# Side-chain swaps in a minibinder against a HEPN domain-containing protein

The target was a HEPN domain-containing protein from Bacillota.

Target sequence: MLPENRQALMRYRLSMAKERLDSSKLLLEHASYKDSIGRSYYAMFTAVRAILALDGVDFKKHAGVISYFQREYVKTKIFDVKYSKYLSQAFQIRNNTDYADFFVVSEGEAEEQYERAQDFYKAIARYLIERNTES

Starting minibinder: MTRKEAIEEMKRRLQAFMQELLNVNLAVGRYAKLVGDKEEVEKLFSPIGDIRTAAFRLQTAILDLPEE

Computed backbone of the complex, before any changes:
């Protein structure tokens, strides 16, 4: 993928991540806690895929995307270790979606995951701005 | 027992605890479907969330331990 195409894909994915973050907040405000917590995960996951767009890589499974971020961006101290924990814990919650009819989410949990997703998104967005201005 | 072995034991036990917490959550969810999300059912949701949140805090603390 040419660098210009990578940047376009990165910007598209970052905008998608923002939309998912905004949807999470709206759902939280309407007491749709299970749906809100799902959107918070996908906001973080999609923000990581914006980084992957610039690296020219992709993975079929969510675990592959998460493992790549942890190995290439957290172990290398580009991002604080808290962001690896935010993403992995959100992924653990998402893995319970197979039990969606019976899985219960509290208001406090949905609030915390939204706040984490907001922090995560801002860190990724800042990194991507700095990376592109230094090229 | 080494420090690393002690940390791995904590991880294994916490993982098993998280699995049992999921089983409790699913049982509560099935009960909630039977009674239709009444006030008494909502009293179960917040404690489950609090336990899960605390378990994730413990998971974070264990992952931050030095292995040596």

All structures and binding outcomes described here were computed, and none was measured.

## 1. T60→S

With T60→S, the binder's predicted association with the target improved. In the binder's second helix, T60 had packed against target K85 and hydrogen-bonded to Q89. Serine kept both interactions and added a backbone hydrogen bond with K85, perhaps because shedding a methyl group allowed a closer approach. This mutant became the best design so far.

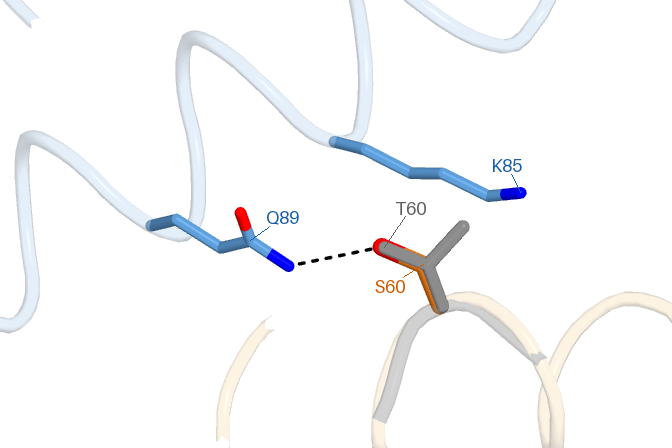
T60→S beside target K85 and Q89, with the old side chain in gray, the new one in orange and target residues in blue. Dashes in these pictures mark polar contacts in a single prediction; the text follows the consensus of the predictions, so the two can differ.

## 2. N25→W

N25→W was a large predicted step back from the best design so far. N25, in the first helix, had rested against target F103 and hydrogen-bonded to the backbone of V104. The tryptophan mutant could not be placed reliably on the target. A bulky ring probably did not fit where a small amide had reached the backbone, and asparagine stayed.

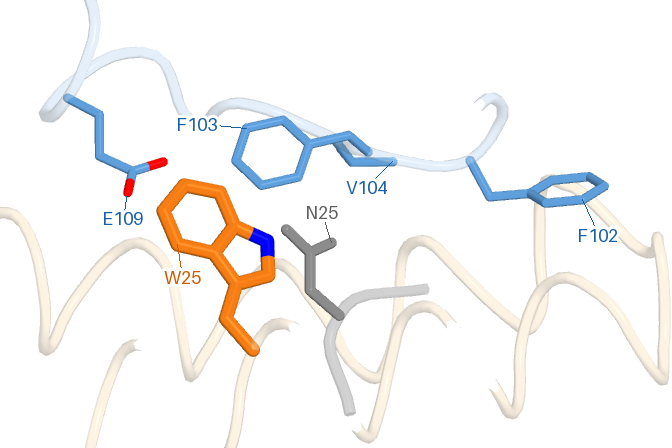
N25→W with target F102, F103, V104 and E109.

## 3. G49→H

For G49→H, the predicted outcome was a loss of affinity. G49, in the second helix, had only grazed target S106 and E109. Histidine packed against E109 and hydrogen-bonded to E112, and some new packing appeared elsewhere. However, binder R52 lost its hydrogen bond to the V104 backbone, while F56 and Q59 lost theirs to Q89. The added bulk may have nudged the helix out of position, so glycine was kept.

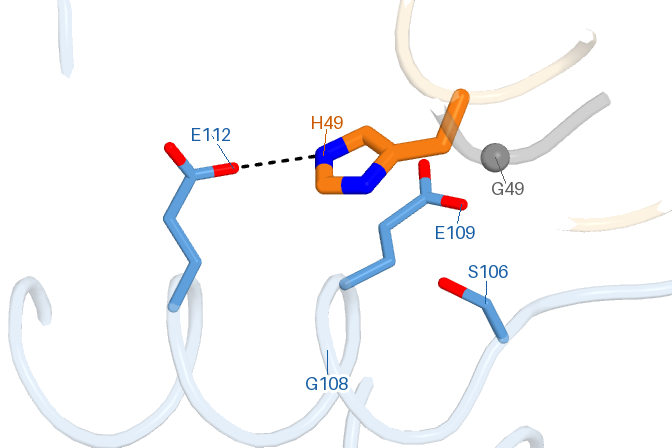
G49→H near target S106, G108, E109 and E112.

## 4. I7→V and N23→R

With I7→V and N23→R together, modelled binding improved. Neither first-helix position made lasting contact with the target, before or after. Elsewhere, binder L26 gained packing against target A100, and L63 lost its contact with K85. These shifts did not clearly explain the gain, and neither swap could be credited alone. Both were carried forward.

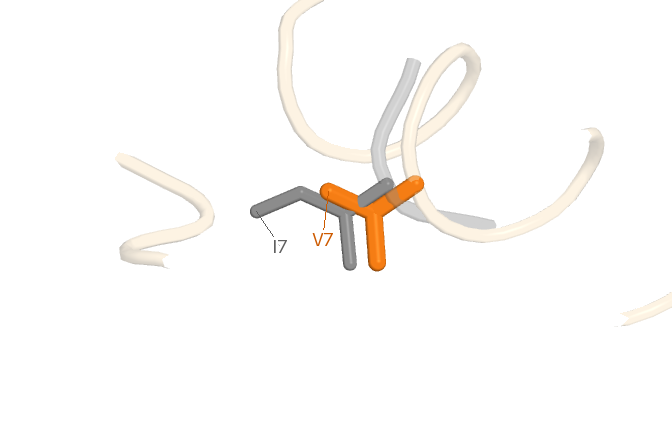
I7→V, with no target residue near enough to be drawn.

## 5. L26→N

L26→N fell behind the best design so far in predicted binding. This first-helix leucine had nestled against target A100, F102 and F103, whereas asparagine merely brushed the phenylalanines. Although binder L63 regained contact with K85, a polar amide was probably a poor partner for this hydrophobic patch. Leucine remained.

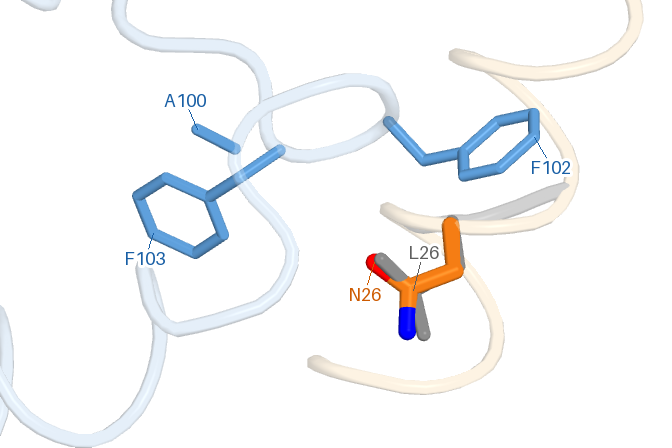
L26→N facing target A100, F102 and F103.

## 6. L44→R

For L44→R, the prediction was a gain of affinity. Neither side chain at this second-helix position held a steady contact with the target, but the first helix changed its contacts. Binder N25 added a hydrogen bond to the backbone of target F102, A32 packed against F102 while R30 let go of it, and L26 traded F102 and F103 for Y99. The benefit may therefore have been indirect, through a different seating against the target's loop. R44 joined the best design so far.

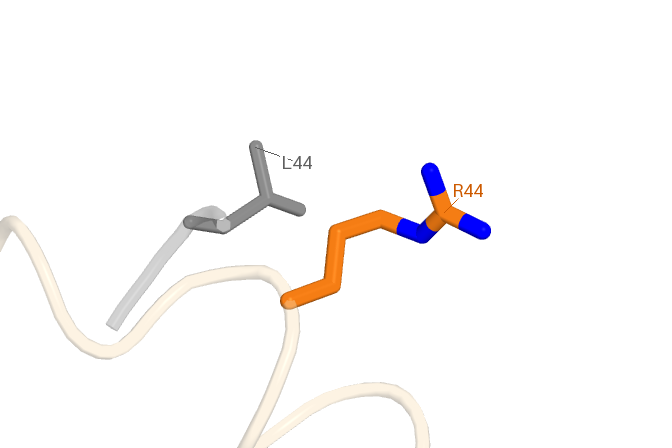
L44→R, with no target residue close enough to appear.

## 7. R52→K

With R52→K, the predicted association deteriorated sharply. From the second helix, R52 had packed against target F103, hydrogen-bonded to the V104 backbone and formed a salt bridge with E109. Lysine preserved the charge, yet the mutant had no dependable binding arrangement. Arginine's flat guanidinium group can bond in several directions at once, which lysine's shorter chain and single amine probably could not reproduce. The swap was dropped.

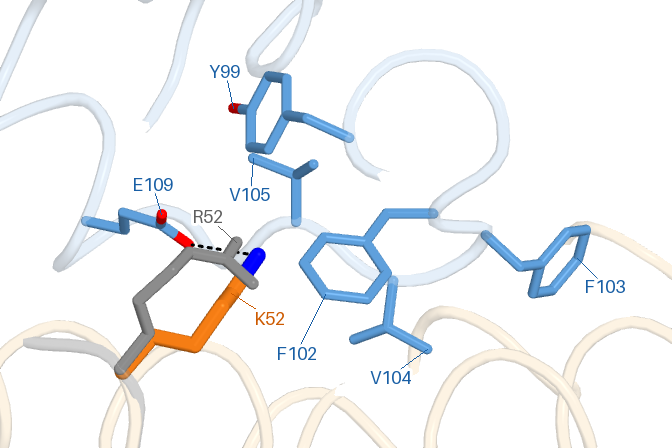
R52→K among target Y99, F102, F103, V104, V105 and E109.

## 8. D64→E

D64→E was a predicted regression from the best design so far. Near the end of the second helix, aspartate and glutamate each formed a salt bridge with target K85, so the contacts did not explain the difference. A longer, more flexible side chain may have cost more to hold in place. D64 was retained.

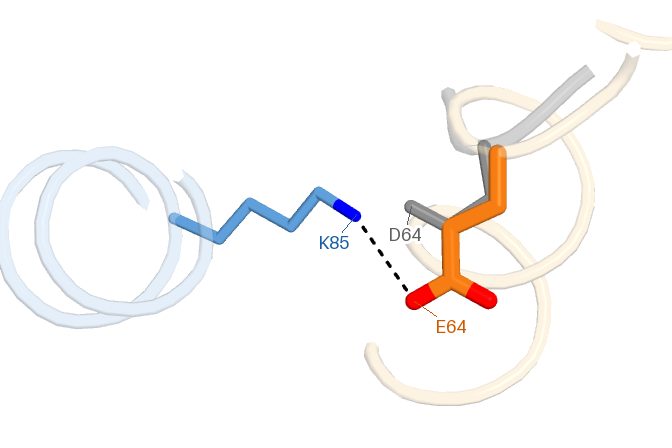
D64→E opposite target K85.

## 9. N25→Q and T53→R

For N25→Q with T53→R, the computed outcome was a large loss of affinity. Glutamine kept the hydrogen bond to the target's V104 backbone but not the one to F102. In the second helix, R53 packed against E109 and E112, which threonine had hardly reached. Binder K33 gained a salt bridge with D101, while L26, S46 and I48 lost packing against Y99, S106 and V104, respectively. Either longer side chain could have disturbed the fit, and neither was kept.

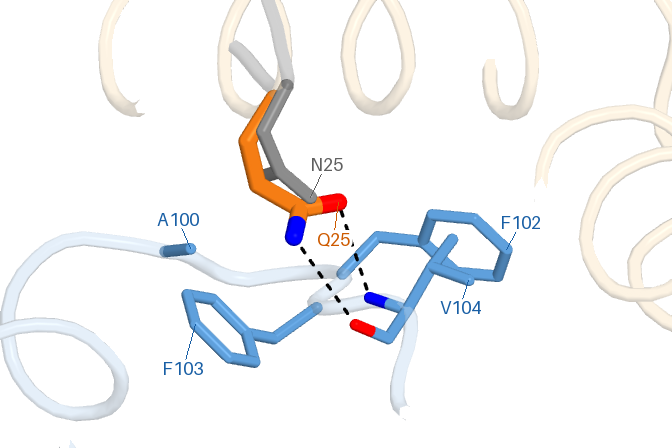
N25→Q alongside target A100, F102, F103 and V104.

## 10. L26→Q

With L26→Q, modelled binding weakened. Leucine by then lay against target Y99 and A100, and glutamine made no persistent contact. Since asparagine had also fared poorly here, the problem seemed to be polarity more than reach. L26 stayed.

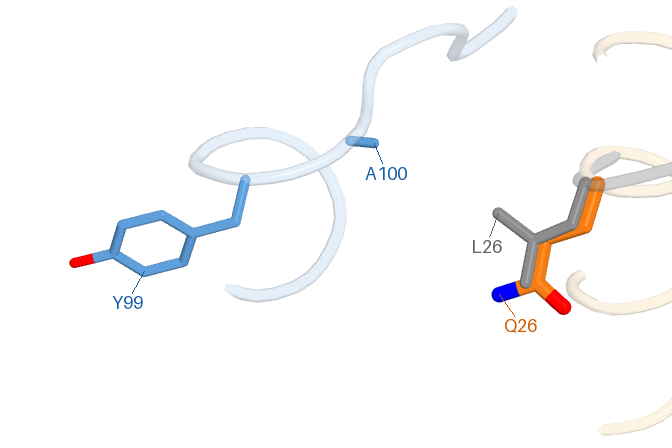
L26→Q next to target Y99 and A100.

## 11. S60→E

S60→E was predicted to bind less well than the best design so far. Glutamate formed a salt bridge with target R116 but gave up serine's packing against K85 and its hydrogen bond to Q89. Together with the threonine comparison, this suggested that the site suited a small polar side chain. Serine was kept.

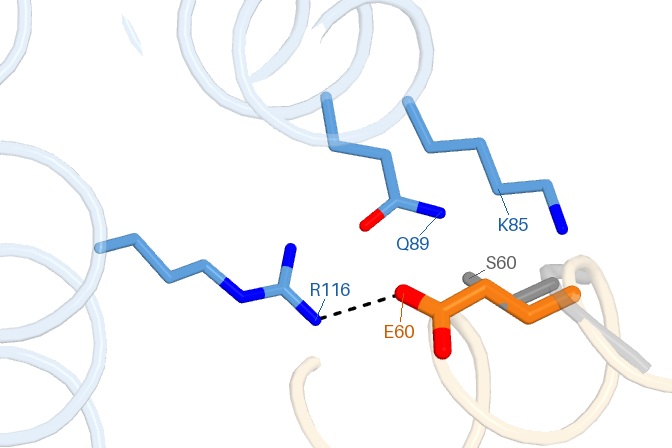
S60→E with target K85, Q89 and R116.

## 12. F56→N

For F56→N, the expected result was lower affinity. The phenyl ring, on the second helix, had covered target Q89, Q92 and I93. Asparagine kept the backbone hydrogen bond and packing with Q89 but left Q92 and I93 untouched. A new salt bridge from binder K33 to D101 apparently did not make up for the lost nonpolar coverage, and F56 remained.

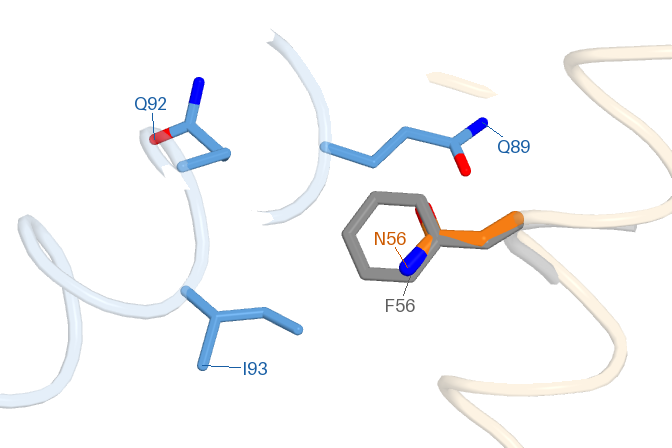
F56→N against target Q89, Q92 and I93.

## 13. L22→V

With L22→V, the computed association deteriorated. L22, in the first helix, had packed against target N96 and F103. Valine only skimmed N96, and binder L26 also lost contact with Y99. Valine was just as nonpolar in character but probably too short to fill the space, so it was set aside.

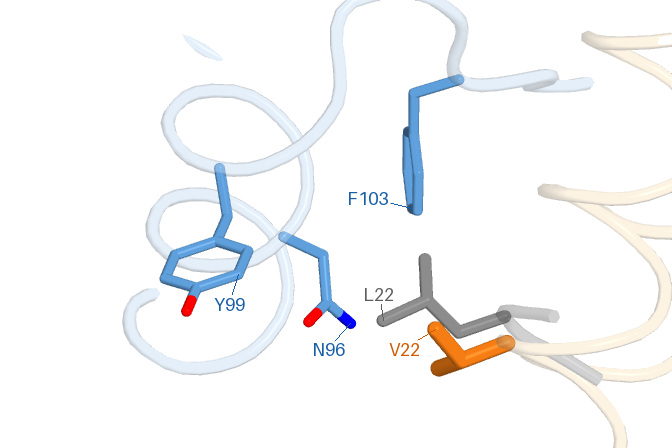
L22→V near target N96, Y99 and F103.

## 14. R57→Y

R57→Y was roughly level with the best design so far in predicted binding. In the second helix, arginine had formed a salt bridge with target E112. Tyrosine replaced it with a hydrogen bond and packing against the same residue, which suggested that a charge was not essential here. With no clear advantage to the swap, R57 stayed.

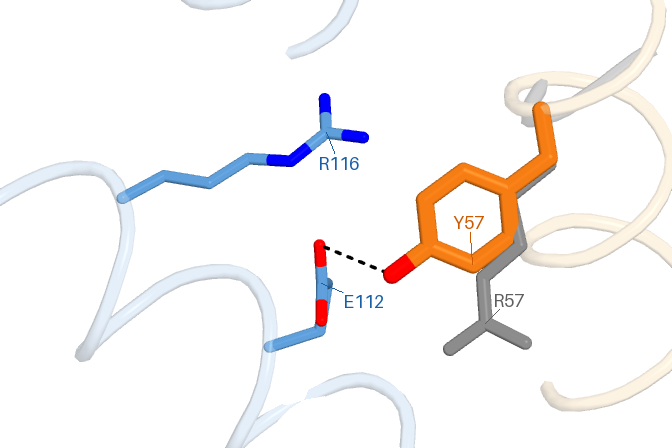
R57→Y beside target E112 and R116.

## 15. G49→Y

For G49→Y, the predicted outcome was a steep drop in affinity. Glycine had sat just within reach of target V104, S106 and E109, and the tyrosine mutant gave no trustworthy model of the complex. As with histidine, there appeared to be too little room for a ring. Glycine's sparse contacts probably marked a close approach between the proteins, and it was retained.

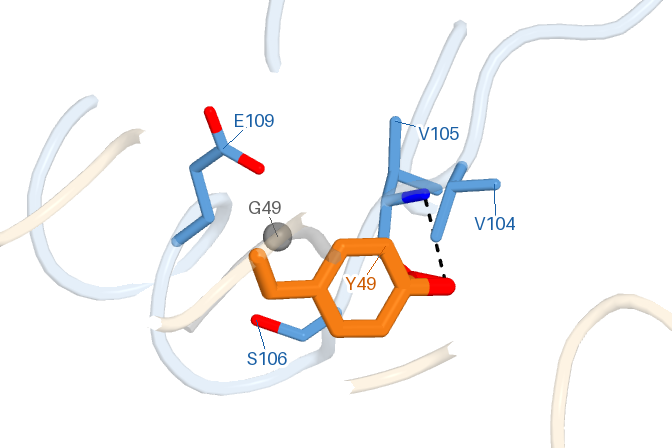
G49→Y with target V104, V105, S106 and E109.

## 16. L22→Y

With L22→Y, the predicted association weakened. Tyrosine kept leucine's packing against target N96 and F103 and also reached A100, but binder L26 lost both Y99 and A100. The ring may have crowded out its neighbor. Leucine, intermediate in size between valine and tyrosine, was kept.

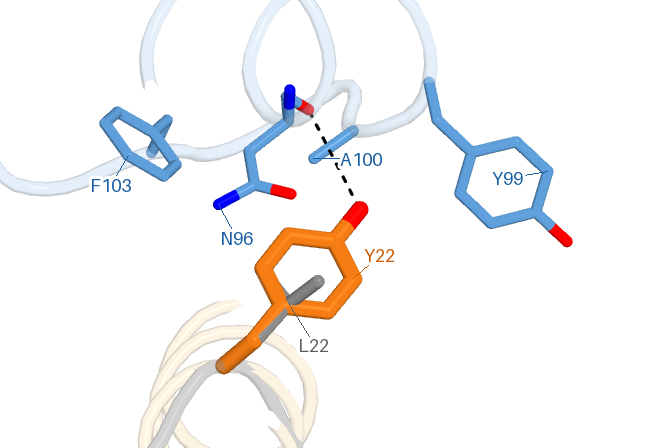
L22→Y among target N96, Y99, A100 and F103.

## What the predictions favored

The best design overall came from mutant 6 and carried I7→V, N23→R, L44→R and T60→S. Its interface was modelled with confidence, and it was predicted to bind far better than the starting design.

Final sequence: MTRKEAVEEMKRRLQAFMQELLRVNLAVGRYAKLVGDKEEVEKRFSPIGDIRTAAFRLQSAILDLPEE

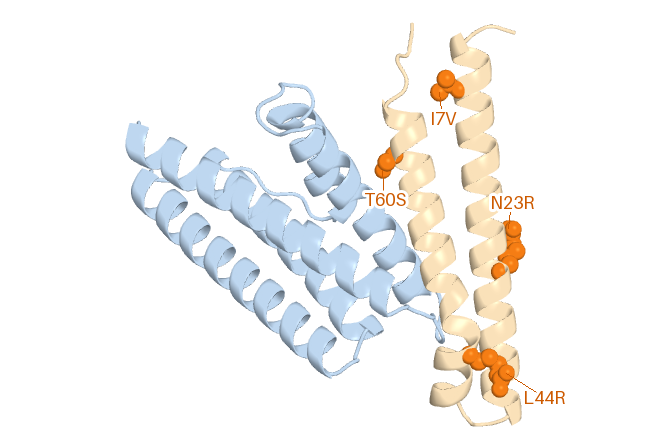
The final complex, with the target in pale blue, the binder in pale orange and the side chains that differ from the start as orange spheres.

Around target N96, Y99, A100 and F103, the predictions favored mid-sized hydrophobic side chains, namely binder L22 and L26. The exposed backbone of the target's loop suited N25, which bonded to F102 and V104, and R52, which linked F103, V104 and E109. Binder V28, A32, K38, V41 and E42 surrounded F102, though they were not varied.

Along the target's helical surface, the models preferred aromatic F56 over Q89, Q92 and I93, small polar S60 beside K85 and Q89, and short acidic D64 opposite K85. Position 57 accepted either arginine or tyrosine against E112. The other retained swaps lay outside direct contact and presumably acted indirectly.

The predictions argued against rings at binder positions 25 and 49, amides at 26 and 56, a smaller or larger residue at 22, lysine at 52, and glutamate at 60 or 64. Above all, they favored preserving the close fit to the target's loop and Q89 over adding a new contact at its expense.